Nanobody designs against a plasmid stabilization protein

The nanobody covers an exposed strand near the N-terminus of a plasmid stabilization protein from the Patescibacteria group, along with part of a neighboring helix. All structures and outcomes here are predictions, with no binding measurements behind them.

Target sequence: MSWRVFVASSATKFVQRLPRKDATRIKFVLEKELSRDPYAGDIKKLAGEDNVWRRRVGSYRIFFEVYPVFQEVRVFDIERRGSNTY

Starting nanobody: QVQLAESGGGLVQAGGSLRLSCAASGRTFRPDFMGWFRQAPGKERDFVAGIDVAGGRTYYADSVKGRFTITRDNYKNTLYLQMDSLKPEDTAVYYCKGPFQIEETNVFIEVWGQGTLVTVSS

In silico complex, binder last:
């Protein structure tokens, strides 16, 4: 039921720069959805990693590791899809 | 949001002592684990010492065991690093860090201080 969600400083800073509506949605996912079930939603396990996952939230992707023994989720990056293309 | 501010850095001769402080300010969050890290010029940021807030258990890098002491003052919400028998190799920018729980959630955010410079001359 309850997973501890640890958010890297870089991911927190990224969310702080987002438009208010987008930031609110991402925070809801971190606080309510990942803490309840990290495997729910639009997720994909990344190839070549044992415990690394990606969760899509609209135009954003949340990258995280899952540690089931400790019931911990470690969010290490958040990106906007296609934001680095000009 | 929680902010961390380090102080107490400076210039000291080898064999001397310094006491670093890290004050947490901002919204009321409960720290879970707090630590000190350091970054020497041209090197990566390395762990120095840590404290488990709930259990009071302390942890030290091998390079500082017996010379450095980490403590925490719960009333002041302040983390300390007492540095004794300082060596030129201890010269670095010292950062404090901790995950802080957002109240009424299971979310912990990692927060870094801005750093305080410690220079140990031979």
């Amino acid at each position: 039921m309850s997973w501890r969600v640890f958010v890297a400083s870089s991911a927190t800073k990224f969310v702080q720069r987002l438009p208010r509506k987008d930031a609110t949605r991402i925070k809801f996912v971190l606080e309510k959805e990942l803490s309840r079930d990290p495997y729910a939603g639009d997720i994909k396990k990344l190839a070549g990693e044992d415990n690394v996952w990606r969760r899509r939230v609209g135009s954003y992707r949340i990258f995280f590791e899952v540690y089931p023994v400790f019931q911990e989720v470690r969010v290490f990056d958040i990106e906007r899809r296609g934001s680095n293309t000009y | 949001q929680v902010q961390l501010a380090e102080s107490g850095g400076g210039l000291v001769q080898a064999g001397g002592s310094l006491r670093l402080s890290c004050a947490a300010s901002g919204r009321t969050f409960r720290p879970d684990f707090m630590g000190w890290f350091r970054q020497a010029p041209g090197k990566e940021r390395d762990f120095v010492a840590g404290i488990d807030v709930a259990g009071g258990r302390t942890y030290y890098a091998d390079s500082v065991k017996g010379r450095f002491t980490i403590t925490r003052d719960n009333y002041k919400n302040t983390l300390y690093l007492q540095m004794d028998s300082l060596k030129p190799e201890d010269t670095a920018v010292y950062y404090c860090k901790g995950p802080f729980q957002i109240e009424e959630t299971n979310v912990f955010i990692e927060v870094w201080g801005q750093g305080t410079l410690v220079t140990v001359s031979s």

Numbering is sequential along each chain, not by an antibody scheme. The binder's CDR3 pairs with the target strand through backbone hydrogen bonds, from N106 and F108 to target V5 and from F108 and E110 to target V7. Each design mutates the template, the best binder so far, which is initially the starting nanobody.

The first design combines D32→G in CDR1 with V107→S, F108→L and E110→T in CDR3. D32 grazes target R4 and F6, V107 rests on target L30 and E31, F108 covers R4 and F6, and E110 meets target A8. This variant is predicted to be a much weaker binder than the template. It has no reliable pose, possibly because shrinking these side chains together removes too much packing.

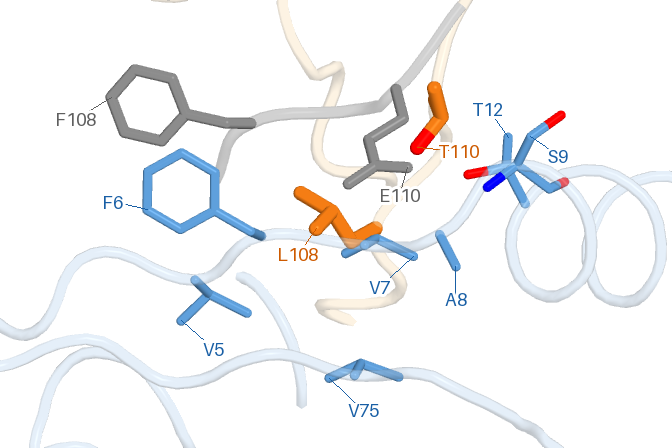
F108→L and E110→T are overlaid on the template pose near target V5 to S9, with old side chains gray, new ones orange and target residues blue. The close-ups each come from a single predicted structure, whose polar contacts are dashed; the text goes by what most predictions agree on, which may be fewer bonds.

Next comes F108→L alone, replacing the ring that lies against target R4 and F6. The variant is a worse predicted binder than the template, and its placement is uncertain. Leucine is still hydrophobic, so the loss suggests that a flat aromatic face suits the neighboring arginine and phenylalanine better than a branched chain.

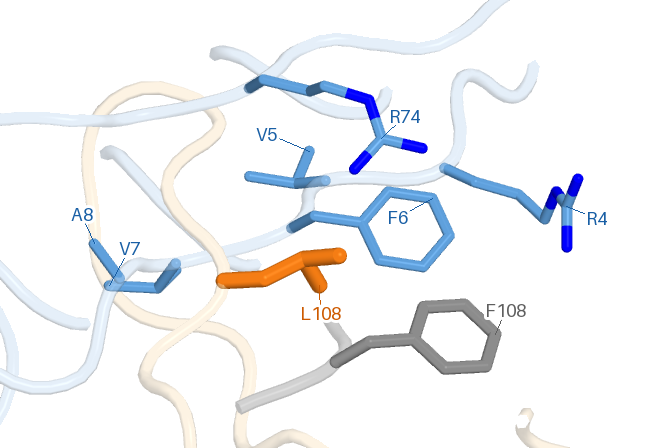
F108→L is overlaid on the template pose beside target R4 to A8 and R74.

The third design carries D32→Y, P99→F, N106→P and F108→V. D32 and P99 border target F6, while N106 and F108 pair with the strand. With these applied, predicted binding is greatly reduced, and no dependable complex forms. Proline lacks the amide hydrogen used in strand pairing and valine removes the ring, though neither effect is isolated.

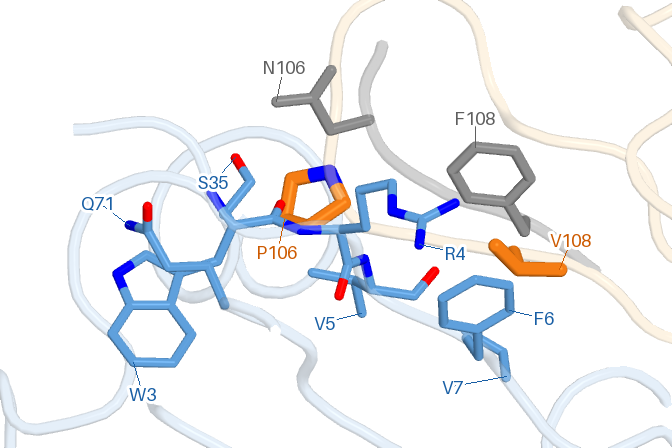
F108→V and N106→P are overlaid on the template pose along target W3 to V7.

D32→Y returns with P99→V, N106→S and V107→L, altering two neighbors of target F6, a backbone partner of target V5 and the contact with target L30 and E31. The design is expected to bind far more weakly than the template. No clear pose emerges, so contacts cannot identify the cause.

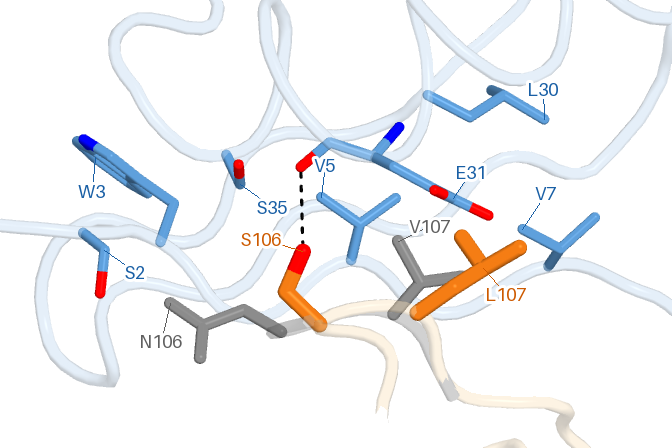
V107→L and N106→S appear near target V5, V7, L30 and E31.

T105→I and E110→Y change the two ends of the paired segment, where T105 touches target E31 and E110 meets target V7 and A8. This variant is a much worse predicted binder than the template and cannot be placed reliably. Both sites may be poorly suited to bulkier, less polar side chains.

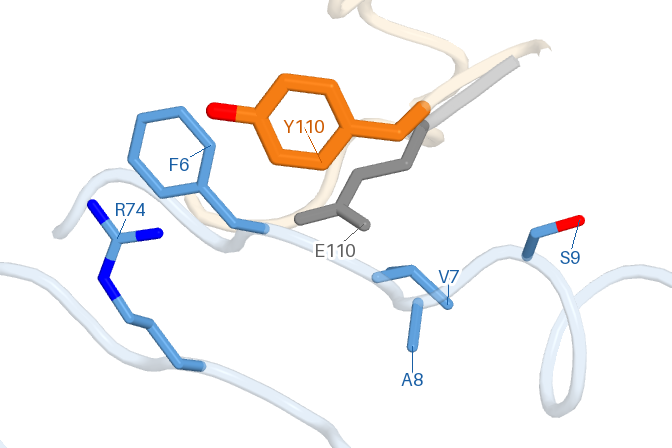
E110→Y is overlaid on the template pose beside target F6 to S9.

T105→S and V107→L both face the target helix, where the old residues rest on E31 and, for V107, L30. With this pair applied, modelled binding falls sharply and the pose is unresolved. Both mutations remove branching at the beta carbon, which may help keep CDR3 extended.

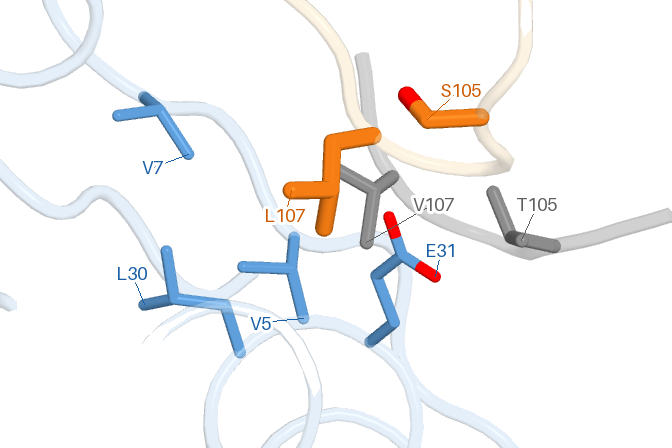
V107→L and T105→S appear with target V5, V7, L30 and E31.

P99→D replaces a CDR3 proline lying against target F6. The variant is predicted to be a far stronger binder and becomes the template. D99 still touches F6, while binder E110 gains packing and a hydrogen bond with target S9. Since the gains lie away from the mutation, removing proline's constraint may let the loop settle better.

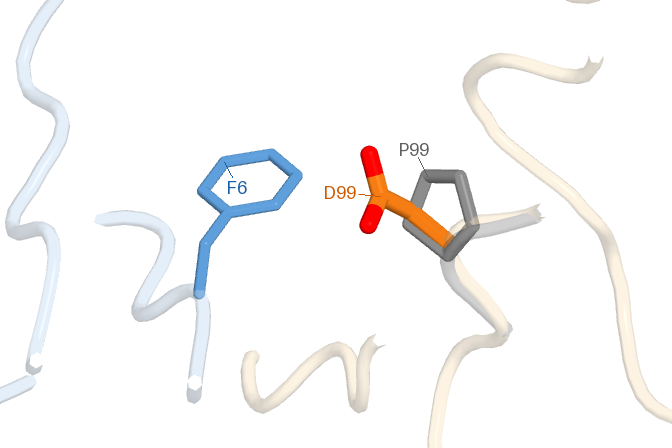
P99→D appears beside target F6.

In this template, D32 forms a salt bridge with target R4 and lies against target F6, and the next design tests D32→L. It is a much worse predicted binder, without a trustworthy pose. Leucine probably suits this spot poorly because it offers arginine no charge, hydrogen bond or aromatic face.

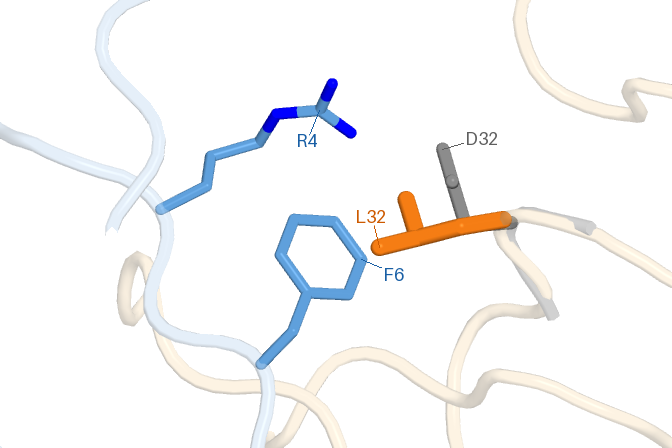
D32→L is overlaid on the template pose beside target R4 and F6.

I102→E and F108→Y follow, changing a CDR3 residue that brushes target E31 and the ring over target R4 and F6. With both applied, binding is expected to drop steeply, and no firm pose is found. Repulsion between the new glutamate and E31 is plausible, but the mutations are not separated.

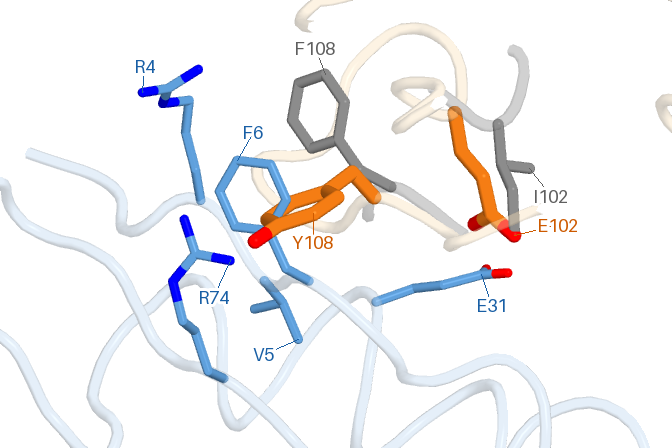
F108→Y and I102→E are overlaid on the template pose near target R4, F6 and E31.

F108→Y is then paired with D32→Y, so both mutations replace residues touching target R4 and F6. This variant is predicted to be a stronger binder, and both tyrosines enter the template. Y32 trades the salt bridge for a hydrogen bond to R4 and packs against R4 and F6. Y108 keeps the contacts of phenylalanine, while binder E110 loses some packing on target S9. The rings may together cover this patch more fully. The result also casts suspicion on I102→E in the previous design.

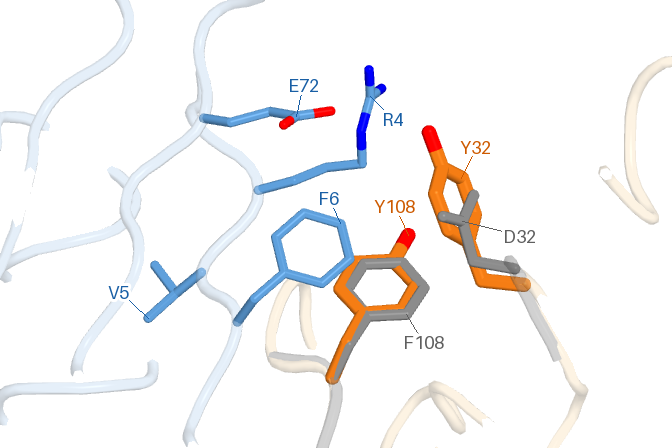
F108→Y and D32→Y appear around target R4, V5, F6 and E72.

The next design combines D52→R and R57→S in CDR2 with E104→G and Y108→I. Of the old residues, only Y108 holds steady contacts, along target R4 to V7. The variant is a far worse predicted binder than the template. I108 keeps those contacts, but the binder shifts and its D99 leaves target F6. Loss of the ring is a likely contributor, as with leucine, though the other mutations may matter.

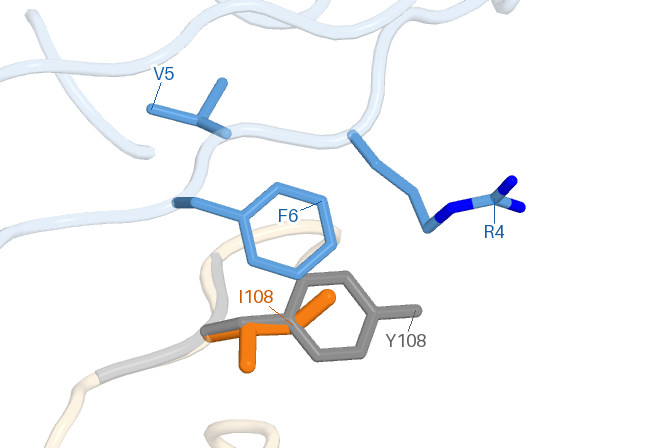
Y108→I appears beside target R4, V5 and F6.

Y32→A comes with I102→V, V107→I and I109→Y. Y32 engages target R4 and F6, I102 and V107 face the helix at target E31, and I109 skims target V7 and T12. With these applied, predicted binding is greatly reduced. I107 additionally reaches target V5 and V7, and Y109 packs more fully, but A32 retains only F6 and V102 loses contact. Those losses may outweigh the added packing.

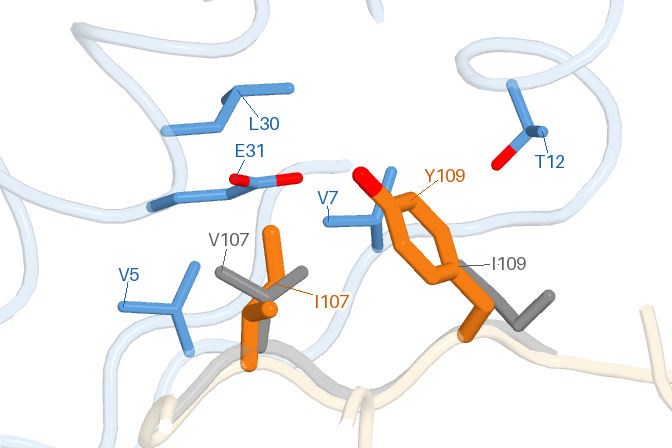
V107→I and I109→Y appear among target V5, V7, T12, L30 and E31.

V107→I and I109→Y recur with T105→N and N106→M. T105 rests on target E31, and N106 hydrogen bonds to target S2 as well as to the strand. This variant is predicted to bind about as well as the template, which stays unchanged. M106 keeps the backbone pairing and spreads over target S2, W3, R4 and S35, I107 again reaches the strand, and Y109 hydrogen bonds to E31. However, N105 only grazes E31, the S2 hydrogen bond is gone, and binder Y32 switches its hydrogen bond from R4 to target E72. Gains and losses may cancel, and the result points to position 32 or 102 as the previous design's problem.

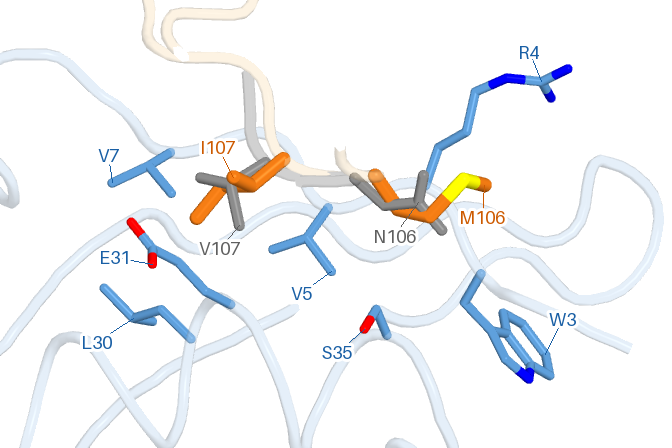
N106→M and V107→I appear between target W3 to V7 and target L30, E31 and S35.

D99→W and Y108→K replace two residues that pack against target F6. The variant is a much worse predicted binder than the template and has no settled pose. Lysine removes a ring and puts positive charge near target R4, while tryptophan may be too bulky, so either could be responsible.

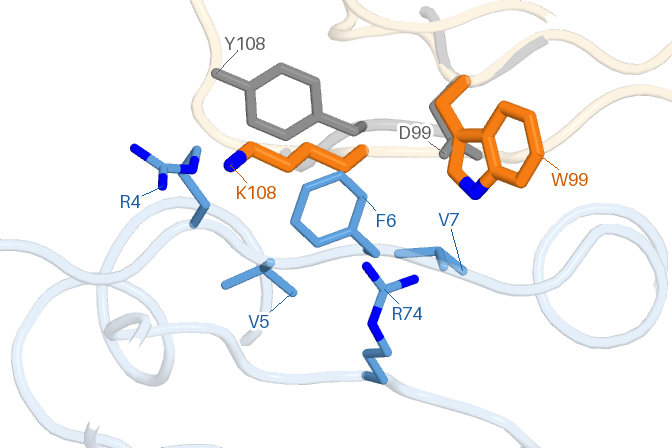
Y108→K and D99→W are overlaid on the template pose near target R4 to V7 and R74.

Y32→V, D99→S, I102→V and Y108→F alter three neighbors of target F6 and a light contact with target E31. With these applied, modelled binding is much reduced. F108 preserves the strand contacts and V102 still brushes E31, but V32 and S99 both lose hold of the target. Binder E110 rearranges around target F6 to S9, and binder I109 settles on target T12. Uncovering F6 and R4 is the likeliest cost.

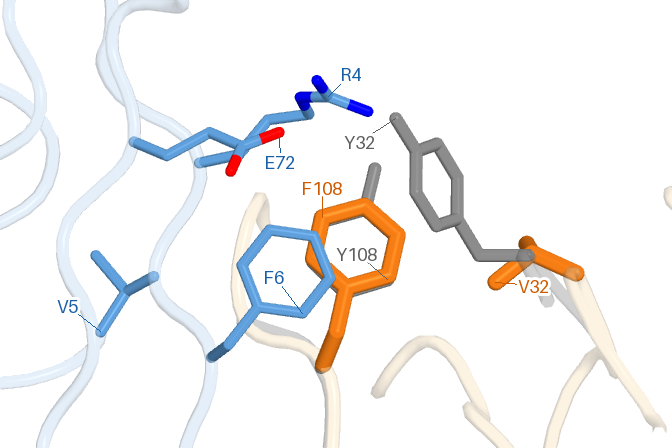
Y108→F and Y32→V appear around target R4, V5, F6 and E72.

Y32→D is combined with T105→G, V107→A and E110→L. The old residues touch target R4 and F6, the helix at target L30 and E31, and target V7 to S9. This variant is expected to be a far weaker binder than the template, and its position is undetermined. Aspartate at 32 served an earlier template, so suspicion falls more on the reduced helix packing and the loss of a polar side chain near S9.

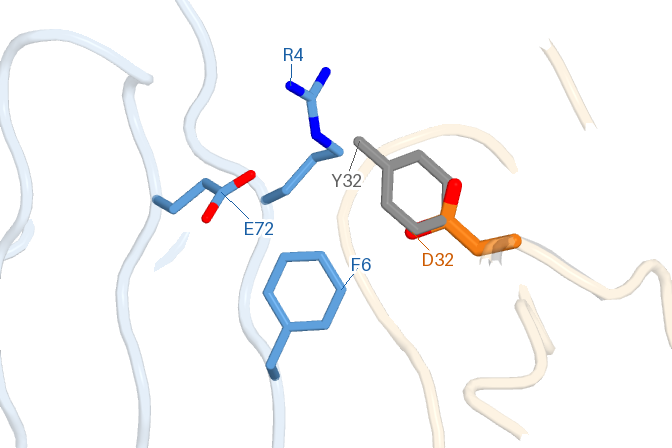
Y32→D is overlaid on the template pose near target R4, F6 and E72.

T28→G in CDR1 comes with D99→Y, E104→G and I109→V. T28 and E104 make no lasting target contact, D99 lies against target F6, and I109 skims target V7 and T12. The variant is a better predicted binder and becomes the template. Y99 packs on F6, V109 stays in light contact, the glycines remain clear of the target, and binder Y32 stops packing on target R4. Another ring at F6 or greater loop flexibility could help, but the contacts do not explain the gain.

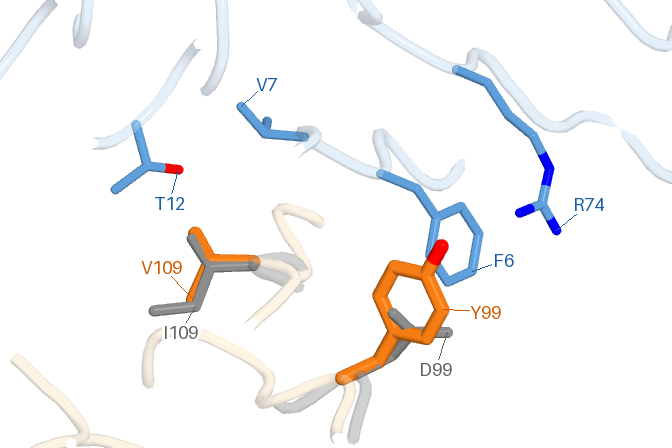
D99→Y and I109→V appear with target F6, V7, T12 and R74.

That design is the best overall, with a confidently modelled interface and much stronger predicted binding than the start. It carries T28→G, D32→Y, P99→Y, E104→G, F108→Y and I109→V, and its framework Q1 also hydrogen bonds to target Q16.

Final nanobody: QVQLAESGGGLVQAGGSLRLSCAASGRGFRPYFMGWFRQAPGKERDFVAGIDVAGGRTYYADSVKGRFTITRDNYKNTLYLQMDSLKPEDTAVYYCKGYFQIEGTNVYVEVWGQGTLVTVSS

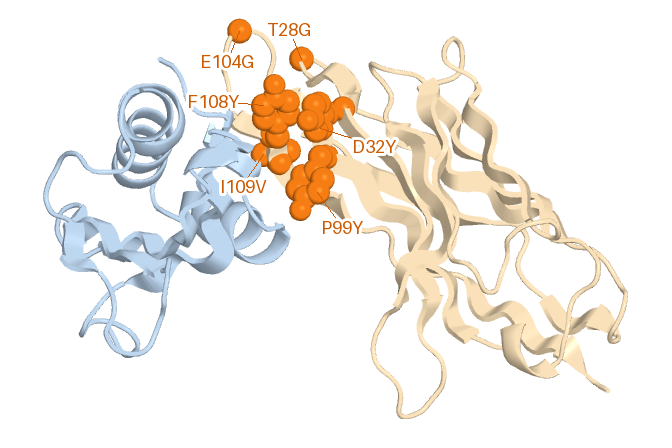
The final complex shows the target in pale blue, the binder in pale orange and the side chains that differ from the start as orange spheres.

For this target, the predictions favor an extended CDR3 in which positions 106, 108 and 110 pair with the backbone of target V5 and V7. Target F6 is the center of side-chain packing. It is best served by an aromatic ring at binder 108, with tyrosines at 32 and 99, although aspartate is workable at both of those sites. Toward the target helix, the favored designs keep T105 and a beta-branched hydrophobic residue at 107, and near target S9 they keep E110 for hydrogen bonding.

The clearest things to avoid, each supported by a single mutation, are leucine at 108 or 32 and the original proline at 99. Evidence from combined mutations also argues against other nonaromatic residues at 108, alanine or valine at 32, glutamate at 102, proline at 106, leucine or small residues at 107, and replacing E110. Extra packing from positions 106, 107 and 109 can be accommodated, but it brings no net predicted gain in these designs.